Q: The target is a bacterial Hpt domain-containing protein: MNDLCWNKEFAMGQVDNDEELLQELIMIFKDSSASDMAILIQAVEKGDSAEARGASHSLKGAAASLGLEAIRDVAMAIEQDCRQGSLTVAREKIPQLETLLALMREL

The starting design is a 69-residue minibinder: SEREEKEALGRTLVKIAQRFLSLGVYNPRLDDVFRLARKGEEGERILAERYTPAQLRRLIMDVAAAIAS

Here is the predicted structure of the unmutated complex.
């Protein structure tokens, strides 16, 4: 089961093989992603594609920095659709994103 | 305590920002963070005093994201 598609080698390279720093960043990402996810869900409920874009952009950047490629890719798809003023992809993919974030919290 | 949390987050922020500086890359949007990171422990203290825990977490992720881009 490789749902996260976690590129740990990339992530370790980002922190110059400092495993303690990587673990600290993962713990911080657990908090930041929960906040961004709450913002995203609320933005979709309000019909606010600009706010949804901001939250998905933040999720994408943070996930990318940690090599969490599945989360990055879902957030990227949501962000791109939000740039067009659409919340269709967000509504479709939020359940998948919730599942991926739950799996990430097991790390 | 919140003070201990902010001090730990400040240390993490300086550590990741110094990694960016060691790579010779600079992001002008984060100029104040990088300037303070050059100060080491003094920068850690200033960042911990200046920002809330939530703000420090956001800054850490912003720096990490800048390295990945």
């Amino acid at each position: 089961m490789n749902d996260l598609c976690w590129n740990k080698e990339f992530a370790m390279g980002q922190v110059d093989n400092d495993e303690e720093l990587l673990q600290e960043l993962i713990m911080i990402f657990k908090d930041s992603s929960a906040s961004d996810m709450a913002i995203l869900i609320q933005a979709v409920e309000k019909g606010d594609s600009a706010e949804a874009r901001g939250a998905s952009h933040s999720l994408k950047g943070a996930a990318a920095s940690l090599g969490l490629e599945a989360i990055r890719d879902v957030a990227m798809a949501i962000e791109q659709d939000c740039r067009q003023g659409s919340l269709t992809v967000a509504r479709e993919k939020i359940p998948q994103l919730e599942t991926l974030l739950a799996l990430m919290r097991e790390l | 305590s919140e003070r201990e949390e902010k001090e730990a987050l400040g240390r993490t922020l300086v550590k990741i920002a110094q990694r960016f500086l060691s790579l010779g890359v600079y992001n002008p949007r984060l100029d104040d963070v990088f300037r303070l990171a050059r100060k080491g422990e003094e920068g850690e203290r200033i960042l911990a005093e200046r920002y809330t825990p939530a703000q420090l977490r956001r800054l850490i992720m912003d720096v990490a994201a800048a390295i990945a881009s």

Where do they meet?

A: At a mostly helical site, where the target's nonpolar L21, L25, I28, F29, A62 and L66 are joined by acidic D16, E24, D31 and D36. The binder faces it with helices 1 and 4. All the structures and binding outcomes here are computed, not measured.

Q: Would a mutant with K to N at position 15 bind less well than the starting design?

A: Yes, far less well, by prediction. In helix 1, K15 forms a salt bridge with target D18 and lies against L21. The shorter, neutral asparagine keeps neither contact, and new contacts by binder T12 and I16 apparently cannot compensate.

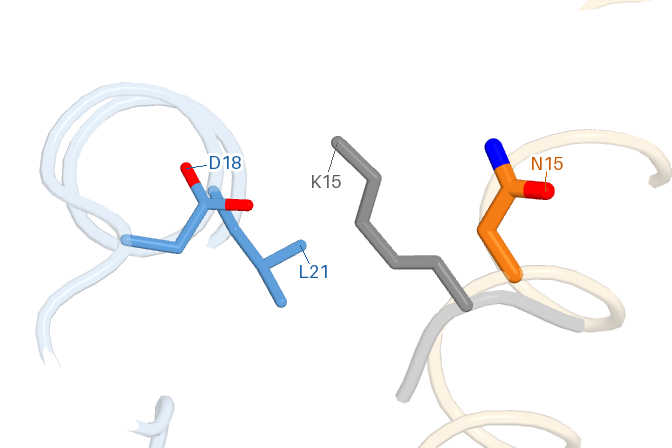
K to N at position 15, with the old side chain gray, the new one orange, and target D18 and L21 blue. In every panel, a dashed line is a polar contact in that particular model; the discussion ignores those that don't recur across predictions.

Q: Would A to N at position 65 hurt how the binder sticks?

A: Yes, it is predicted to hurt badly. Both side chains meet target G61 from helix 4. Glycine lets a helix approach closely, so there may be too little room for a larger, polar group.

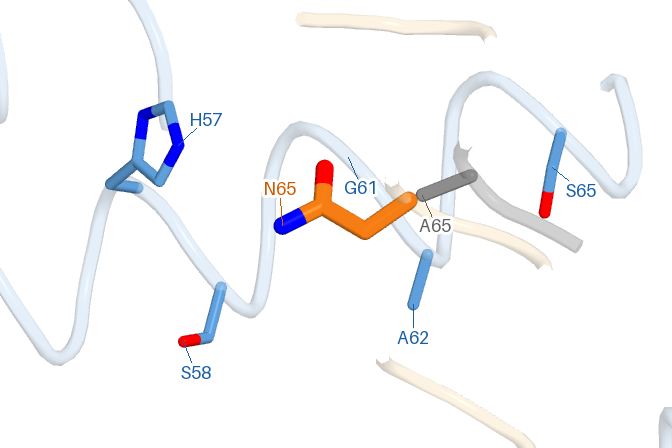
A to N at position 65, near target G61, A62 and S65.

Q: Does I to T at position 60 sacrifice binding strength?

A: No, predicted strength improves, and this mutant becomes the current lead. Both residues rest against target I28 from helix 4. A smaller side chain may fit more comfortably, though the contacts do not show why.

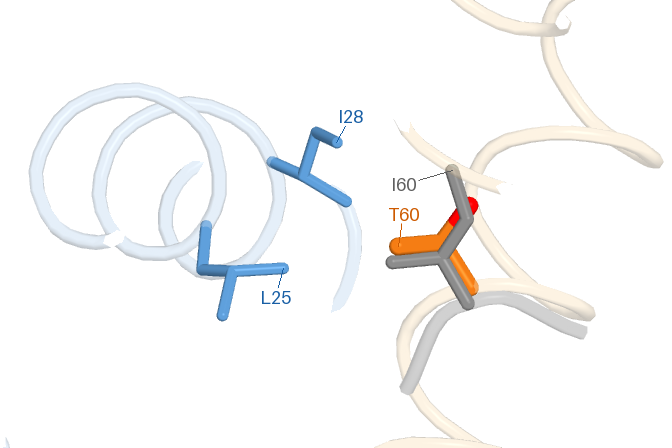
I to T at position 60, near target L25 and I28.

Q: How would T to D at position 52 change the current lead's engagement with the target?

A: Modelled engagement is about the same, so T52 stays. Neither residue makes lasting contact with the target from this loop.

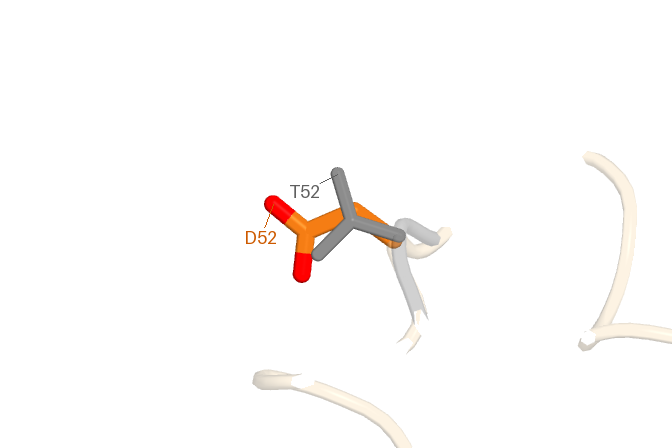
T to D at position 52, with no target residue nearby.

Q: With R to K at position 58, should we expect improvement?

A: No, expect no meaningful change. In helix 4, R58 forms a salt bridge with target D36, while lysine instead hydrogen-bonds to target S58. One polar contact seems to stand in for the other. The current lead keeps arginine.

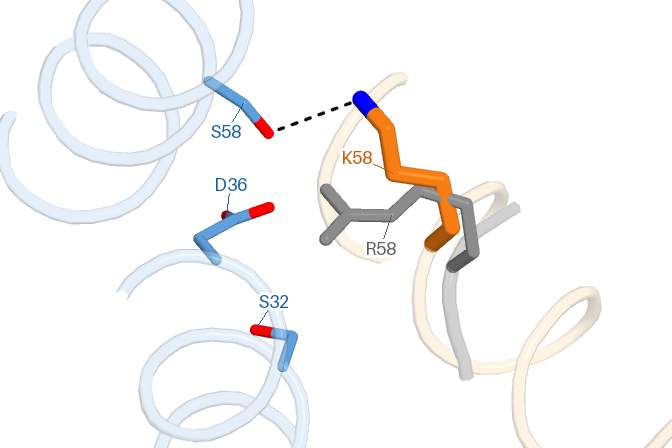
R to K at position 58, near target S32, D36 and S58.

Q: Would T to M at position 12 bind better or worse than the current lead?

A: Far worse, in the prediction. T12, in helix 1, hydrogen-bonds to target E24. Methionine touches E24 and I28 but cannot supply that bond, and binder L9 loses its contact with target I28. Both losses may contribute.

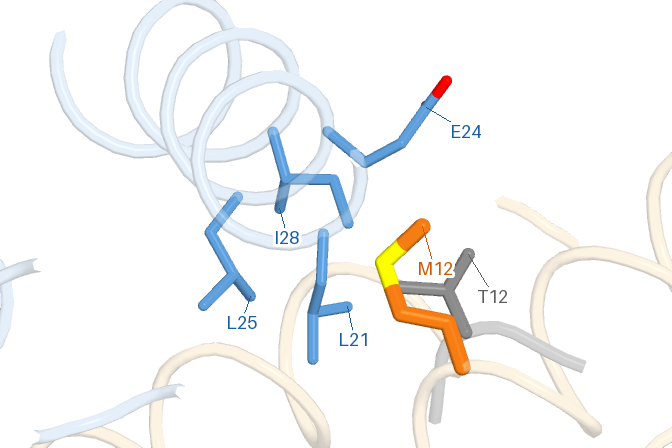
T to M at position 12, near target E24 and I28.

Q: Would the mutant with Y to K at position 26 bind less well?

A: No, it is predicted to bind better, and K26 joins T60 in the current lead. Neither residue holds a contact with the target from this loop, so the contacts leave the gain unexplained.

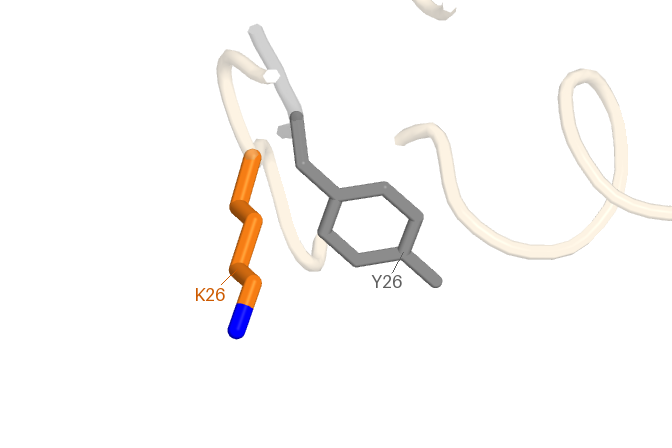
Y to K at position 26, with no target residue nearby.

Q: Would F to A at position 20 hurt binding?

A: No, it is expected to help greatly, and the mutation is carried forward. Neither side chain steadily touches the target from helix 1, but binder M61 exchanges its contact with target L25 for one with L66. Removing the bulky ring may let the helices settle differently.

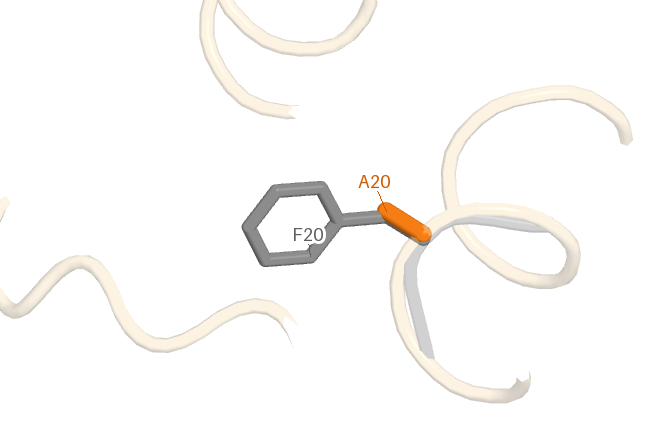
F to A at position 20, with no target residue close enough to show.

Q: Does T to W at position 60 sacrifice strength?

A: Yes, predicted strength falls sharply. T60 sits against target I28, whereas the tryptophan mutant cannot be placed reliably, so its contacts are unknown. Since threonine also outperforms isoleucine, limited space is a plausible explanation.

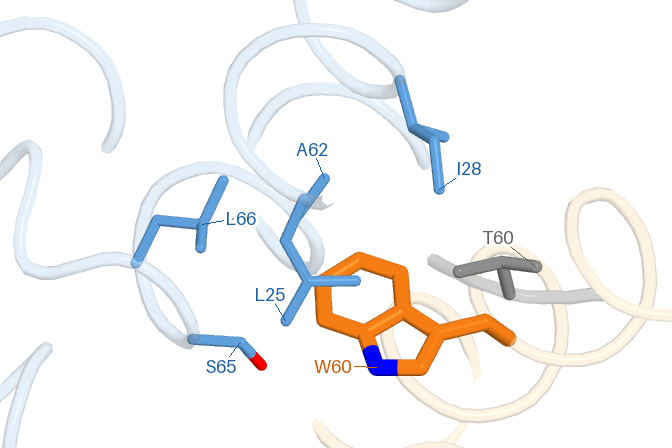
T to W at position 60, with target L25, I28 and L66.

Q: How would V to L at position 25 change engagement?

A: It should be essentially unchanged, and valine stays. This binder loop position has no persistent target contact with either side chain.

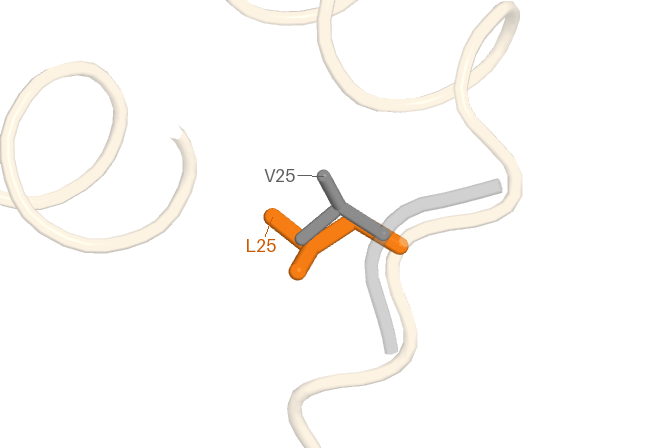
V to L at position 25, with no target residue nearby.

Q: If we introduce R to L at position 57, should the binder improve?

A: No, expect a steep decline. From helix 4, R57 lies along target I28 and D31 and forms a salt bridge with D31. Leucine retains only the I28 contact, suggesting that the charge pairing matters.

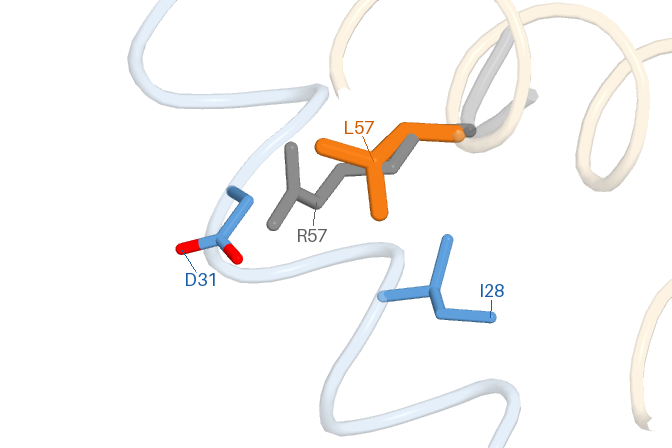
R to L at position 57, near target I28 and D31.

Q: Would M to Y at position 61 bind better or worse?

A: Much worse, as modelled. M61, in helix 4, nestles among target I28, F29, A62 and L66. Tyrosine keeps those neighbors and adds hydrogen bonds to the backbone of L25 and F29. However, binder A65 and A68 lose their contacts with target G61 and S65, and binder E5 nears the like-charged target D31. The rigid ring probably shifts the binder, at a cost that new contacts with target Q14 do not repay.

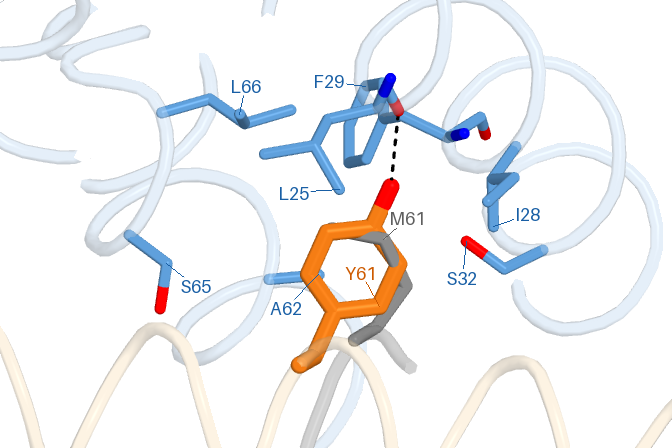
M to Y at position 61, among target L25, I28, F29, A62 and L66.

Q: Would R to E at position 3 bind less well than the current lead?

A: No, about as well, by prediction, and R3 stays. The charge reverses, but neither residue engages the target from this early part of helix 1.

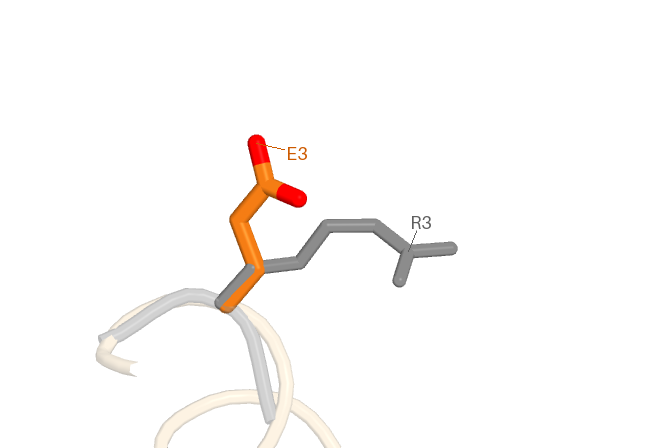
R to E at position 3, with no target residue nearby.

Q: Would T to N at position 12 hurt the binder's grip?

A: Yes, it is predicted to hurt severely. In the current lead, T12 hydrogen-bonds to target E24 and touches I28. Asparagine merely rests against E24, and binder K15 loses its salt bridge to that same glutamate. Methionine also forfeits the hydrogen bond, so threonine's precisely placed hydroxyl seems to matter more than polarity alone.

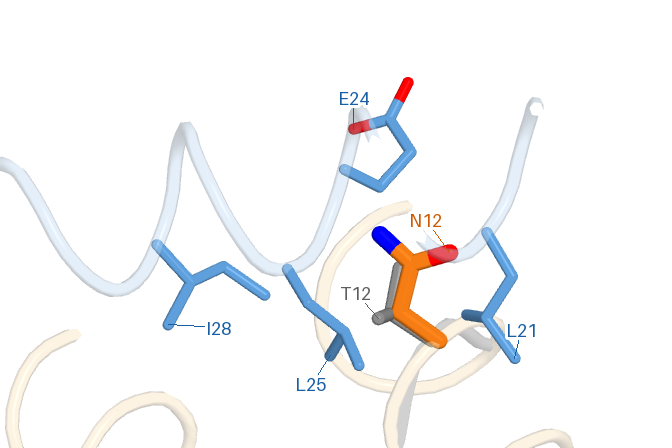
T to N at position 12, near target E24 and I28.

Q: Does A to L at position 68 sacrifice strength?

A: No, computed strength is preserved. Binder A68, in helix 4, touches target S65, and leucine also reaches target F10 and A64. The extra contact brings no clear benefit, so alanine stays.

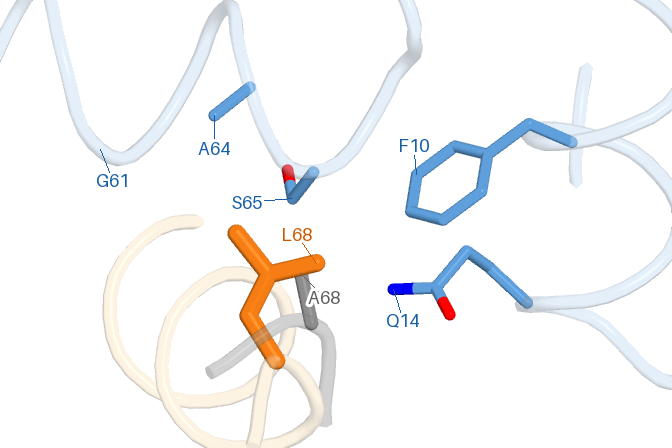
A to L at position 68, near target F10, A64 and S65.

Q: How would R to L at position 58 change engagement?

A: It weakens modelled engagement. The salt bridge to target D36 disappears, and leucine finds no stable replacement. Given that lysine is tolerated, this position seems to favor a long, positive side chain that can reach a polar partner.

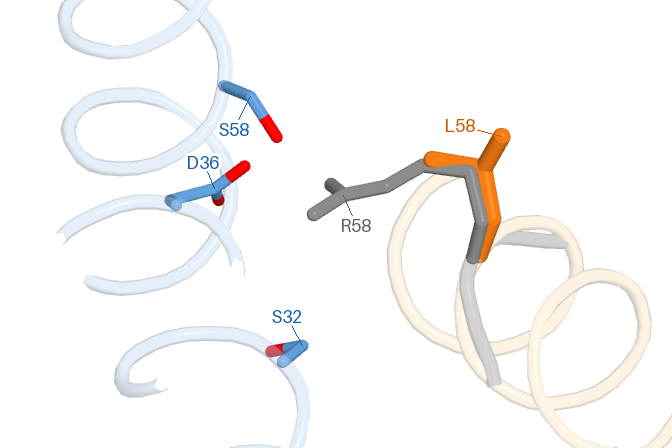
R to L at position 58, near target S32, D36 and S58.

Q: Should we expect improvement from A to K at position 64?

A: No, expect a large decline. Binder A64, in helix 4, only grazes target Q14 and S65. Lysine hydrogen-bonds to Q14 and the S65 backbone and presses against L25 and S65, but binder A65 loses contact with target G61. The long, charged side chain may prop the helix away.

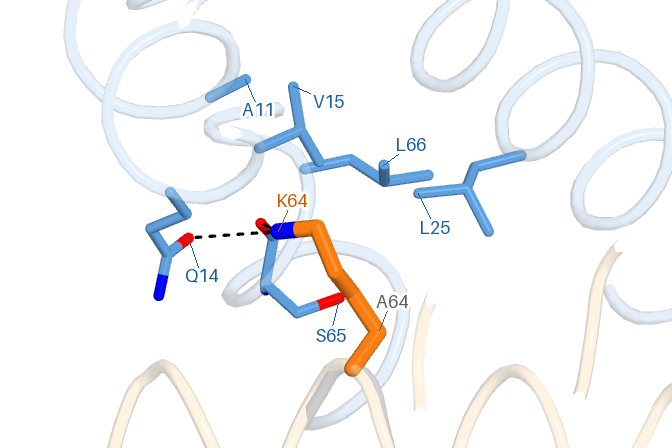
A to K at position 64, near target Q14, L25 and S65.

Q: Would I to L at position 16 bind better or worse?

A: Neither, as predicted binding is about the same. From helix 1, I16 brushes target Q14, V15, L21 and L25, while leucine settles against L25. Binder R19 gains contact with target Q14 and V15, and binder K15 switches its salt bridge from target E24 to D18. The changes appear to balance, and isoleucine stays.

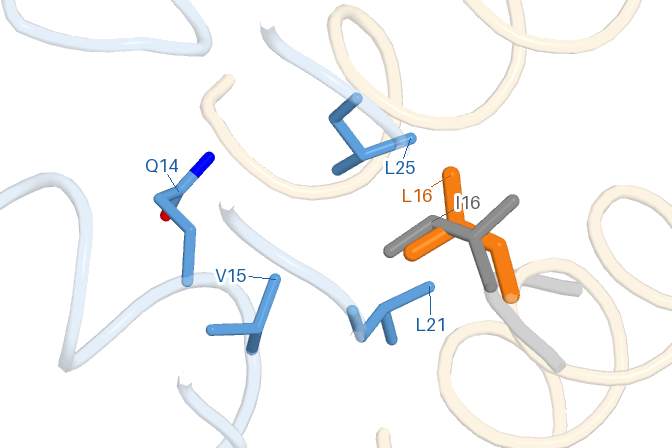
I to L at position 16, near target Q14, V15, L21 and L25.

Q: Which design ranks best overall?

A: The one combining I to T at position 60, Y to K at position 26 and F to A at position 20. It is predicted to bind far better than the start, with a confidently modelled interface. Its sequence is: SEREEKEALGRTLVKIAQRALSLGVKNPRLDDVFRLARKGEEGERILAERYTPAQLRRLTMDVAAAIAS

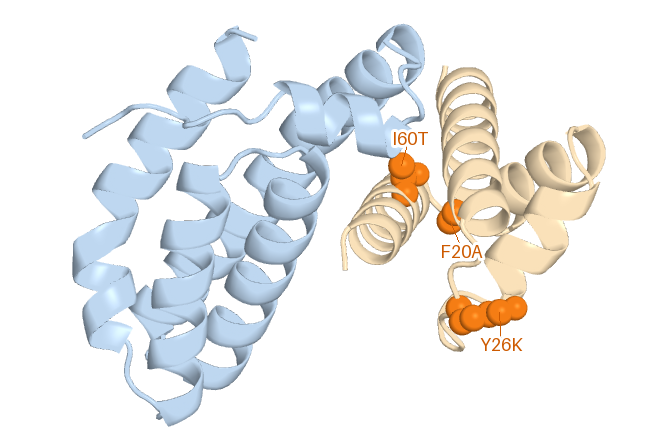
The final complex, with the target pale blue, the binder pale orange and side chains that differ from the start as orange spheres.

Q: What does this target want from a binder?

A: The predictions favor close packing around target I28, supplied by binder L9, T12, R57, T60 and M61, with the flexible methionine also reaching target F29, A62 and L66.

They also favor partners for the target's acidic residues. Binder T12 and K15 pair with target E24, R57 with D31, and R58 with D36, though lysine serves about as well at 58. Binder R19 pairs with target D16 and hydrogen-bonds to the backbone of G13 and Q14, but no mutant tests it. Away from direct contact, alanine at 20 and lysine at 26 are preferred, for uncertain reasons.

Along helix 4, the predictions favor small side chains at binder positions 60, 64 and 65, while 68 tolerates leucine. They argue against replacing threonine at 12, removing the positive charge at 15, 57 or 58, or adding bulk at 60, 61, 64 or 65, even when the larger residue offers new hydrogen bonds.